# Antibody Fv mutations against a GRAM domain-containing protein

The target is a GRAM domain-containing protein from Streptosporangiaceae: MDEQELAKIFRDTDLVPAPGESVLHKGVANLWAGPEAVGGRLWLTSRVLVFRSHAVNVQTGVWAWPLEEIVSTAPVNTLGIVPNGLEVVLRNGERVRFVVRKRRAWMQAIQHANG

The starting Fv, numbered sequentially along each chain: VH: QVQLQQSGADLVRPGASVKLSCTASGFSVEDDDLHWVKQRPEQGLEWIGRINLDEDEIKYAPKFQDKATLTADTSSNTAYLQLSSLTSEDTAVYYCGRIDLPASWGQGTTLTVSS VL: DIVMTQSQKLMSTSVGDRVSITCKASQIIDKYLAWYQQKPGQSPKPLIYLASYRHTGVPDRFTGSGSGTDFTLTINNVQSDDLADYFCLQAKQLPLTFGAGTKLELK

Structure prediction before any mutation:
């Protein structure tokens, strides 16, 4: 059922859909990548978090983070009082920051996917 | 594309109430952080308040606490600013806006309070 | 409330000039400062967010700088289309507060 969607999400990456893998959450997002809040879409599968940029950004590409590398998530207000910043903390201590909609739903989805 | 379309100019009598509308497209009002701002030539821009249904939060500037009421109708994707007990001091242009990414402002609604 | 002060009310310039518009916060707002452009009869147009990030479609001759309390919008190679009011907004805390604006006009 999700196989067609997963193939599109993983296009131009080393990722191959796993048996039983499903899309758990998705939405419009920005990824903070150095000097740019790169616009695109964010997907959570049962195995990986994937961000794909829009073509109109200065930086373009696909970023992926296996769920096994994700330790935790936290809210962070990267735009001041606007409550839409999401921080993903990786096992290596790196912090990846997004601007998302419904950040509590994202945090819950990631938490449930990691069990 | 994110857009905010505001209701047309209005002429009202002192003492009345008025309800100004702001209809969103490209996003849902229930998922976002919308702000209302008053602009007068000599007073500049004044923040009235915010409504964020995702965070279940409505906040007002102290000056507008007893003047303004913010509501939203998710079925019509429209936010509202109600102003009560109108006086000549309420004559202004009123904007609804997002300070998120992307930032977007409605075209403004001119309110004239005159006997 | 955080007071945002734009000490220059009116600035006269010529096409091709470099102009710097300043904004000062009454308390530390880190980098939570935005710049807006407004022309007569129009809504505010976003230029800069987080003190130094340009919104999509904003020409690179617009640059923002500063942090803490002192902020600057610099316009290099001023064009006639840049003649407008410019104001800052702090987004560190509620209530949101705006500078009174700086009008840029052509000599």
């Amino acid at each position: 059922m999700d196989e067609q969607e997963l193939a599109k999400i993983f296009r131009d990456t080393d990722l191959v859909p796993a048996p039983g893998e499903s899309v758990l959450h998705k939405g419009v997002a920005n990824l903070w990548a150095g000097p740019e809040a790169v616009g695109g879409r964010l997907w959570l599968t049962s195995r990986v978090l994937v961000f794909r940029s829009h073509a109109v950004n200065v930086q373009t590409g696909v970023w992926a983070w296996p769920l096994e590398e994700i330790v935790s998530t936290a809210p962070v207000n990267t735009l001041g009082i606007v409550p839409n910043g999401l921080e993903v903390v990786l096992r290596n201590g790196e912090r990846v920051r997004f601007v998302v909609r419904k950040r509590r739903a994202w945090m819950q989805a990631i938490q449930h996917a990691n069990g | 594309q994110v857009q905010l379309q505001q209701s047309g100019a209005d002429l009202v009598r002192p003492g009345a109430s008025v309800k100004l509308s702001c209809t969103a497209s490209g996003f849902s009002v229930e998922d976002d952080d919308l702000h209302w701002v008053k602009q007068r030539p000599e007073q500049g821009l004044e923040w009235i308040g915010r409504i964020n249904l995702d965070e279940d939060e409505i906040k007002y500037a102290p000056k507008f606490q007893d003047k303004a009421t913010l509501t939203a109708d998710t079925s019509s994707n429209t936010a509202y600013l109600q102003l009560s007990s109108l006086t000549s001091e309420d004559t202004a242009v009123y904007y609804c806006g997002r300070i998120d990414l992307p930032a977007s402002w409605g075209q403004g609604t001119t309110l004239t309070v005159s006997s | 409330d955080i007071v945002m002060t734009q000490s220059q009310k009116l600035m006269s310039t010529s096409v091709g000039d470099r102009v710097s518009i300043t904004c000062k916060a009454s308390q530390i707002i880190d980098k939570y400062l935005a710049w807006y452009q407004q022309k007569p009869g129009q809504s505010p147009k976003p230029l800069i967010y987080l003190a130094s990030y340009r919104h999509t479609g904003v020409p690179d001759r617009f640059t923002g700088s500063g942090s803490g309390t002192d902020f600057t919008l610099t316009i290099n190679n001023v064009q006639s289309d840049d003649l407008a009011d410019y104001f800052c907004l702090q987004a560190k805390q509620l209530p949101l507060t705006f500078g009174a604006g700086t009008k840029l006009e052509l000599k």

All structures and outcomes here come from computation, and none has been measured.

## Light L96I

The first candidate moves the branch point of light L96 in CDR-L3. The starting design, our initial template, has no reliable pose from which to read contacts. The calculation is indifferent to the mutation, and the pose stays unresolved.

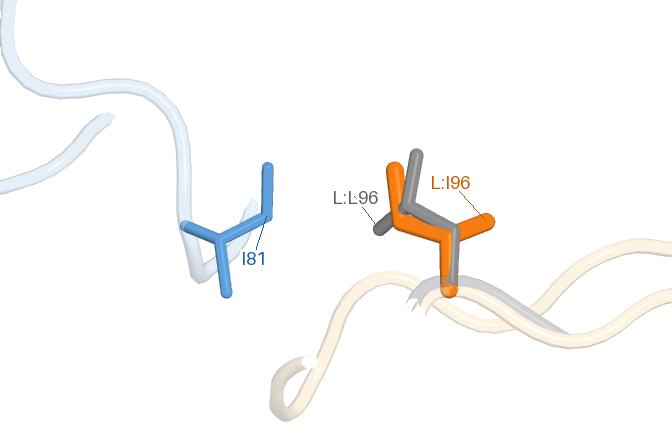
Light L96I beside target I81, with the old side chain gray, the new one orange and the target blue. In every panel, a dashed line is a polar contact in that particular model; only those that persist from model to model count as bonds in the text.

## Heavy D100N, heavy L101F and light A91Q

This candidate neutralizes an acid and adds a ring in CDR-H3, and puts an amide in CDR-L3, all at sites without assignable contacts. Predicted binding is essentially unchanged. Still lacking a pose, we keep the template.

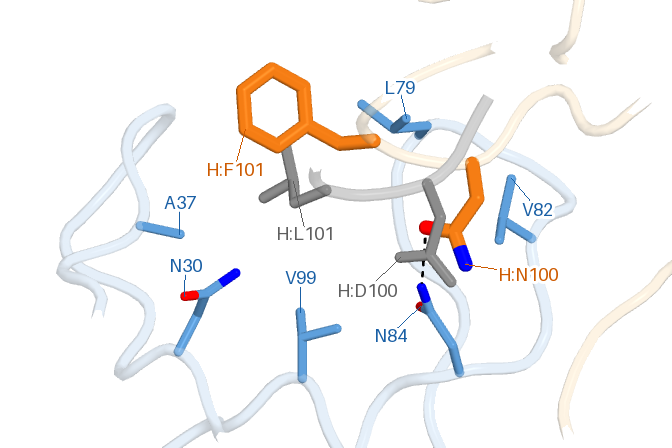
Heavy D100N and L101F with target N30, A37, L79, V82, N84 and V99.

## Light A91M

Light A91, with no established partner, now becomes a long, flexible methionine. The mutation is predicted to boost binding and enters the template. A credible pose appears, with light M91 lying against target L79 and making a backbone-to-backbone hydrogen bond to target I81. The extra nonpolar reach probably anchors CDR-L3 on this hydrophobic loop.

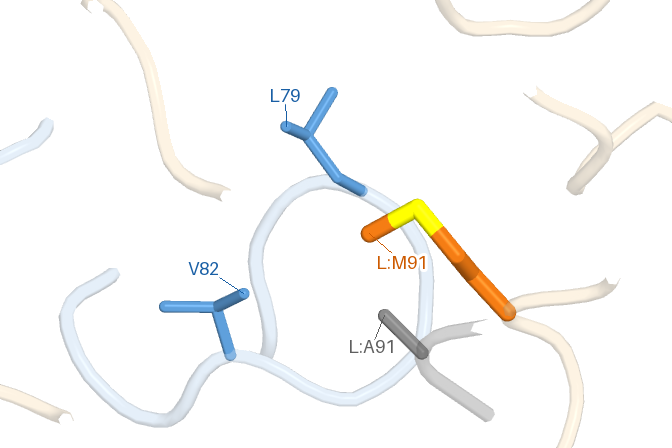
Light A91M with target L79 and V82.

## Light L94Y

Light L94 in CDR-L3 rests against target I81, and here it becomes tyrosine. The candidate underperforms in silico and is dropped. Its pose is no longer dependable, perhaps because a rigid ring with a hydroxyl fits against isoleucine less well than leucine does.

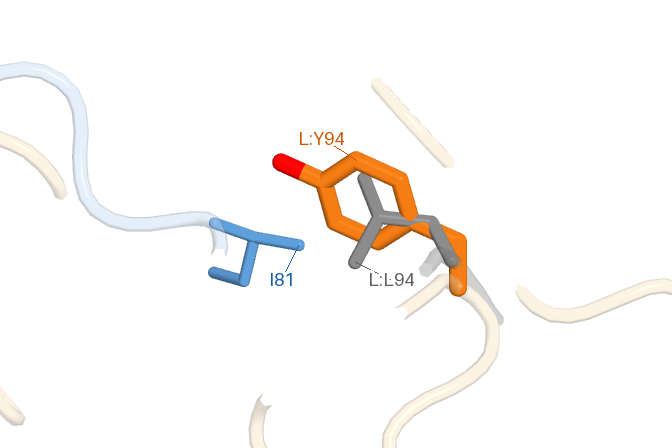
Light L94Y beside target I81.

## Heavy D31G and D32S

Two acids leave CDR-H1. Heavy D31 contacts target R101 and K102, forming a salt bridge with the lysine, while heavy D32 has no consistent partner. The pair is favored by the calculation and is carried forward.

Heavy G31 only grazes target R101 and heavy S32 remains free, but heavy E30 and D54 now form salt bridges with that arginine. Meanwhile, heavy L101 and light Y49 lose their packing on target L79. Thinning the acidic cluster may let the remaining carboxylates find better positions, though neither mutation can be credited separately.

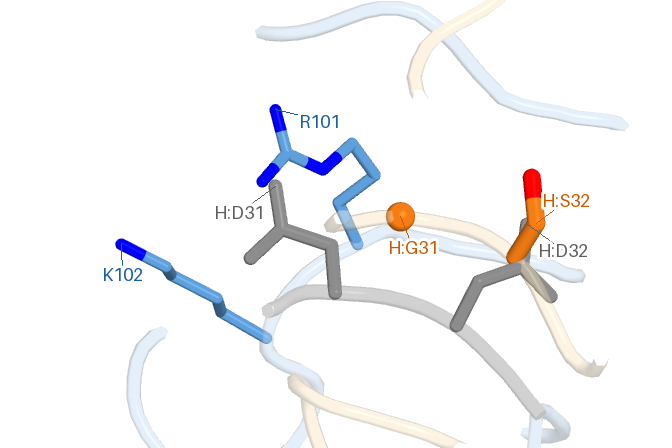
Heavy D31G and D32S with target R101 and K102.

## Heavy N52F, heavy E57M and light L94Y

Heavy N52 and E57 in CDR-H2 just brush target P83, and both become hydrophobic. Light L94, on target I81, again becomes tyrosine. The combination is expected to reduce affinity sharply, so the template stands.

Heavy F52, M57 and D33 all pack against target P83, and light Y94 keeps the contact with target I81. However, heavy E30 loses its salt bridge to target R101, heavy R98 comes near that like charge, and heavy R50 loses its hydrogen bond to the target I81 backbone. The added packing seems to come at the expense of polar pairing, and the tyrosine, already unfavorable alone, may share the blame.

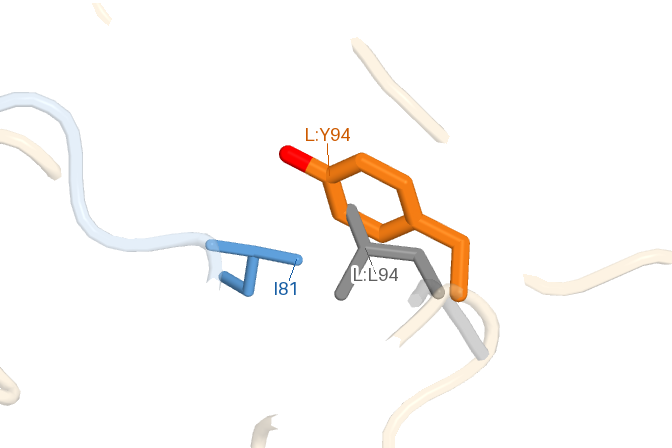
Light L94Y next to target I81.

## Heavy L53V

Heavy L53 in CDR-H2, which has no regular contact with the target, is shortened to valine. The candidate is computed to be neutral and is not retained. The valine is equally uninvolved, and although heavy L101 picks up target L79 and light M91 picks up target I81, these contacts bring no evident benefit.

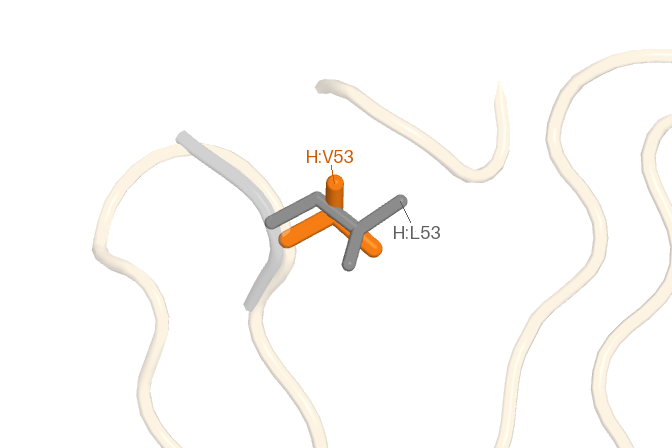
Heavy L53V, with no target residue near enough to draw.

## Heavy G31D and light M91T

Aspartate returns in place of heavy G31, which skims target R101. Threonine replaces light M91, which packs against target L79 and bonds to the target I81 backbone. The calculation disfavors this pair, and we set it aside.

Heavy D31 makes a salt bridge with target R101, and heavy L101 regains target L79. Light T91 hydrogen-bonds to the target L79 backbone but has neither of methionine's contacts. Their loss plausibly outweighs the gains, although the restored acid could also carry a cost.

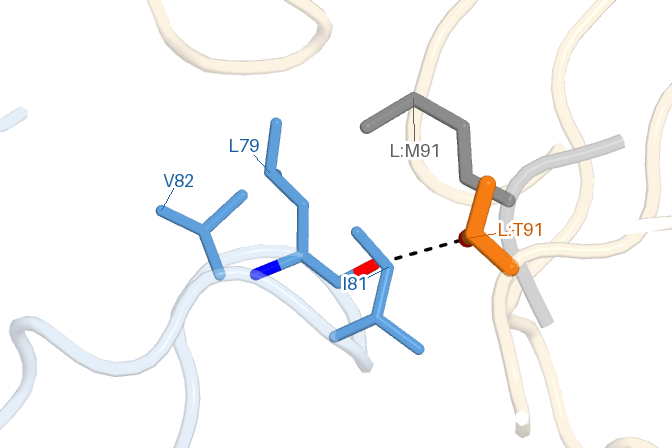
Light M91T with target L79, I81 and V82.

## Light M91G

Glycine removes the whole side chain that light M91 lays against target L79. The mutation is computed to be strongly unfavorable and is discarded. The backbone bond to target I81 survives, but the packing goes, as do the heavy E30 contact with target R101 and the light Y49 hydrogen bond to the target P35 backbone. The backbone bond evidently cannot stand in for the side chain, though glycine's flexibility may also loosen the loop.

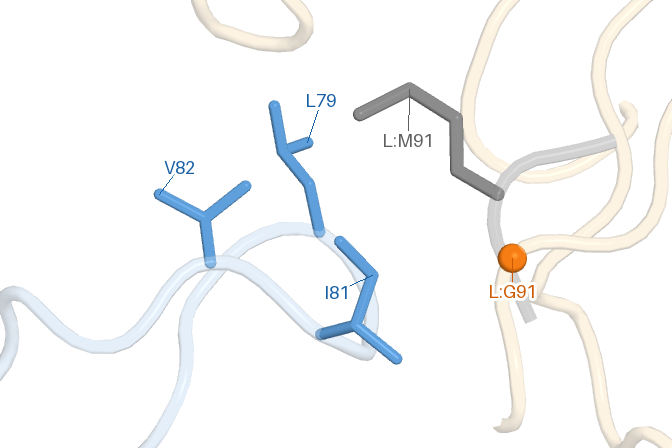
Light M91G with target L79, I81 and V82.

## Heavy S28T, heavy D56E and light L96I

All three mutations are conservative. Heavy S28 in CDR-H1 lightly touches target R101, heavy D56 in CDR-H2 has no lasting contact, and light L96 packs against target I81. Together they outperform the template in silico and join it.

Heavy T28 and E56 behave like their predecessors, while light I96 eases away from target I81. Light M91 now packs on that isoleucine, and heavy L101 on target L79. Both gains also accompany the neutral heavy L53V, so the contacts do not really explain this result, and no single mutation earns the credit.

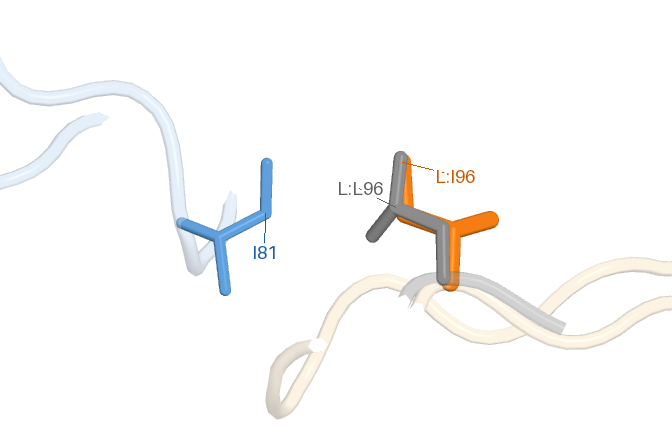
Light L96I alongside target I81.

## Heavy D33S and light Y32R

Heavy D33 in CDR-H1 lies against target V82, and light Y32 in CDR-L1 covers target L79 and G80. They become serine and arginine, respectively. Binding is predicted to diminish greatly, and the template is kept. No trustworthy pose remains. Replacing a flat ring with a charge over the nonpolar loop is a likely problem, but shortening the aspartate could matter too.

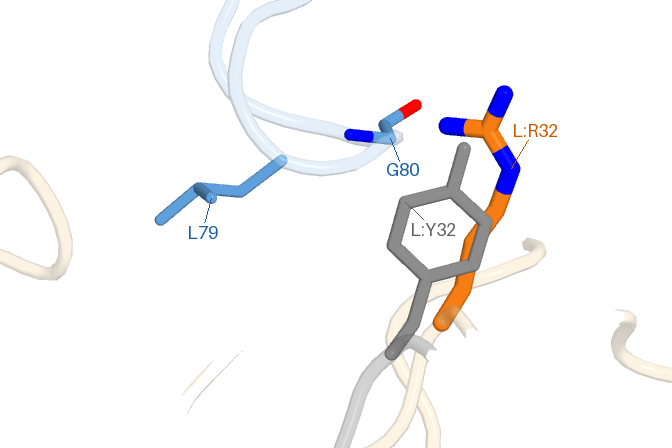
Light Y32R with target L79 and G80.

## Heavy E55K and L101F

The charge is reversed at heavy E55 in CDR-H2, which packs against target P83 and R103 and forms a salt bridge with the arginine. Phenylalanine replaces heavy L101, which sits among target W32, A37 and L79 and hydrogen-bonds through its backbone to target N30. This candidate is heavily disfavored by the calculation and goes no further. Its pose is uncertain. Lysine would be expected to repel target R103, and the ring may crowd the leucine's site, but we cannot separate the two effects.

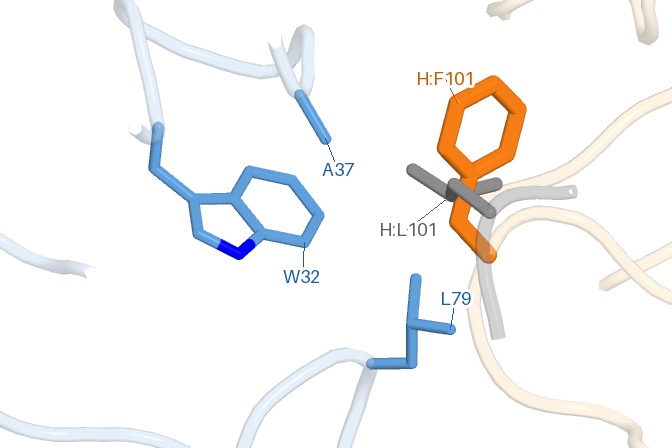
Heavy L101F, overlaid on the template's pose, with target W32, A37 and L79.

## Light M91G on the updated template

Light M91 now packs against both target L79 and I81, alongside its backbone bond, and is again cut back to glycine. The candidate underperforms badly in silico and is rejected. This time the pose itself becomes unreliable, supporting the idea that the methionine anchors the interface.

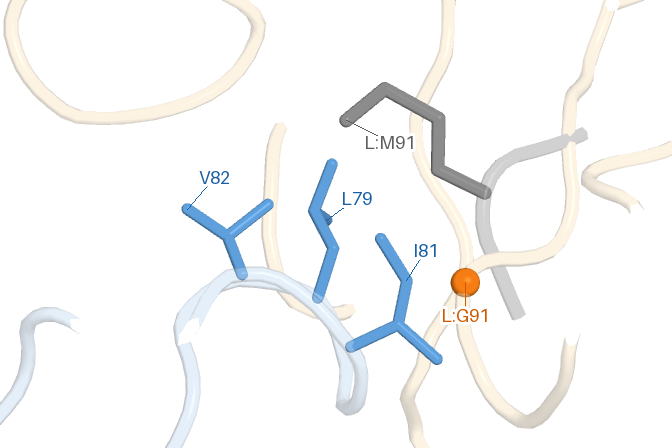
Light M91G in the updated template, with target L79, I81 and V82.

## Heavy L101M

Methionine offers an unbranched chain of similar size at heavy L101, the residue nestled against target W32, A37 and L79. Affinity is expected to stay about level, so leucine remains. Heavy M101 preserves all that packing and the backbone hydrogen bond to target N30. Heavy D100 adds a hydrogen bond to target N84 and light Y49 reaches target W32, without clear benefit. The site appears to accept either nonpolar chain.

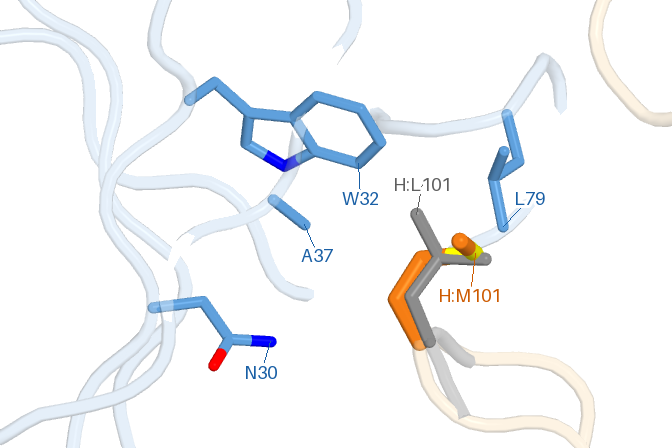
Heavy L101M with target N30, W32, A37 and L79.

## Heavy E55F and light Y49H

Phenylalanine replaces heavy E55, the salt-bridge partner of target R103. Histidine replaces light Y49, a framework residue that packs against target L79 and hydrogen-bonds to the target P35 backbone. The pair is computed to be highly unfavorable and is not adopted. The model finds no convincing pose. Phenylalanine cannot supply the negative charge and histidine lacks tyrosine's reach, so either could be responsible.

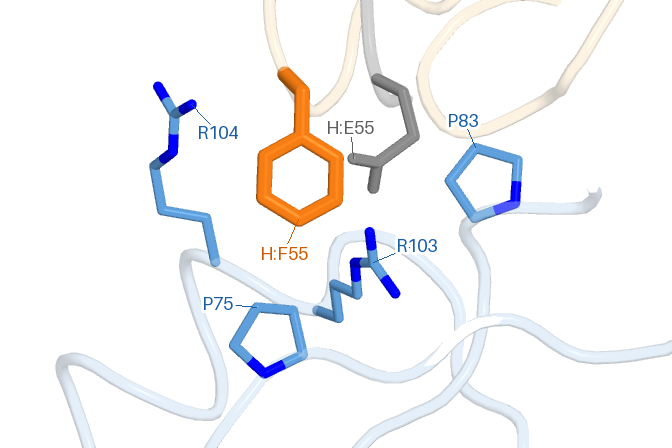
Heavy E55F with target P75, P83, R103 and R104.

## Heavy G31R and D100Y

Heavy G31, at the fringe of target R101, becomes arginine. Heavy D100, in glancing contact with target L79, N84 and V99, becomes tyrosine. The calculation strongly disfavors the candidate, leaving the template unchanged. With the pose in doubt, we can only infer that arginine is repelled by target R101 and K102, that tyrosine is too large, or both.

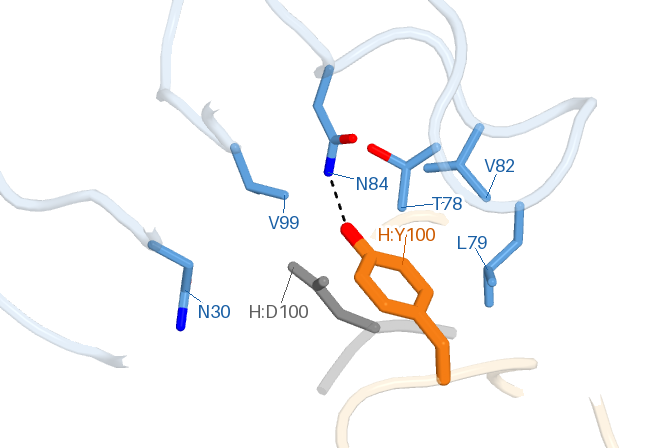
Heavy D100Y with target N30, T78, L79, V82, N84 and V99.

## The final design and what the target wants

The best design carries heavy S28T, D31G, D32S and D56E with light A91M and L96I. It far outperforms the start in silico, with moderate confidence in the modelled interface.

Its sequence is: VH: QVQLQQSGADLVRPGASVKLSCTASGFTVEGSDLHWVKQRPEQGLEWIGRINLDEEEIKYAPKFQDKATLTADTSSNTAYLQLSSLTSEDTAVYYCGRIDLPASWGQGTTLTVSS VL: DIVMTQSQKLMSTSVGDRVSITCKASQIIDKYLAWYQQKPGQSPKPLIYLASYRHTGVPDRFTGSGSGTDFTLTINNVQSDDLADYFCLQMKQLPITFGAGTKLELK

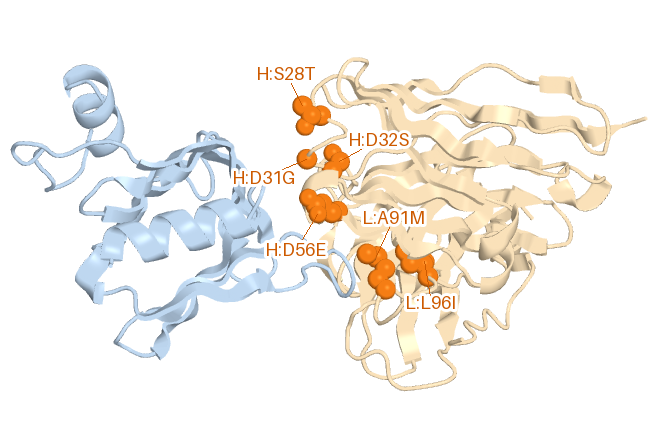
The final complex, with the target pale blue, the binder pale orange and side chains that differ from the start as orange spheres.

The predictions favor nonpolar cover for the target loop from L79 to P83. The clearest requirement is a long hydrophobic side chain at light 91, where methionine spans target L79 and I81. Light Y32, Y49 and L50 also surround target L79, light L94 meets target I81, and heavy D33 and I99 meet target V82. Heavy 101 takes leucine or methionine against target W32, A37 and L79, while light Y53 rests on target P35. Hydrogen bonds from light M91 and heavy R50 to the target I81 backbone, and from light Y49 to that of target P35, complete this surface.

Opposite the target's basic patch, the predictions favor well-placed acids: heavy E30 for R101 and K102, heavy D54 for R101, and heavy E55 for R103. More acid is not necessarily better, since small neutral residues at heavy 31 and 32 are preferred as a pair.

The calculations argue most directly against glycine at light 91 and tyrosine at light 94. More tentatively, because these mutations come in combinations, they advise against positive charge at heavy 31, heavy 55 or light 32, losing the acid at heavy 55, and adding bulk around target P83 at the cost of existing polar contacts.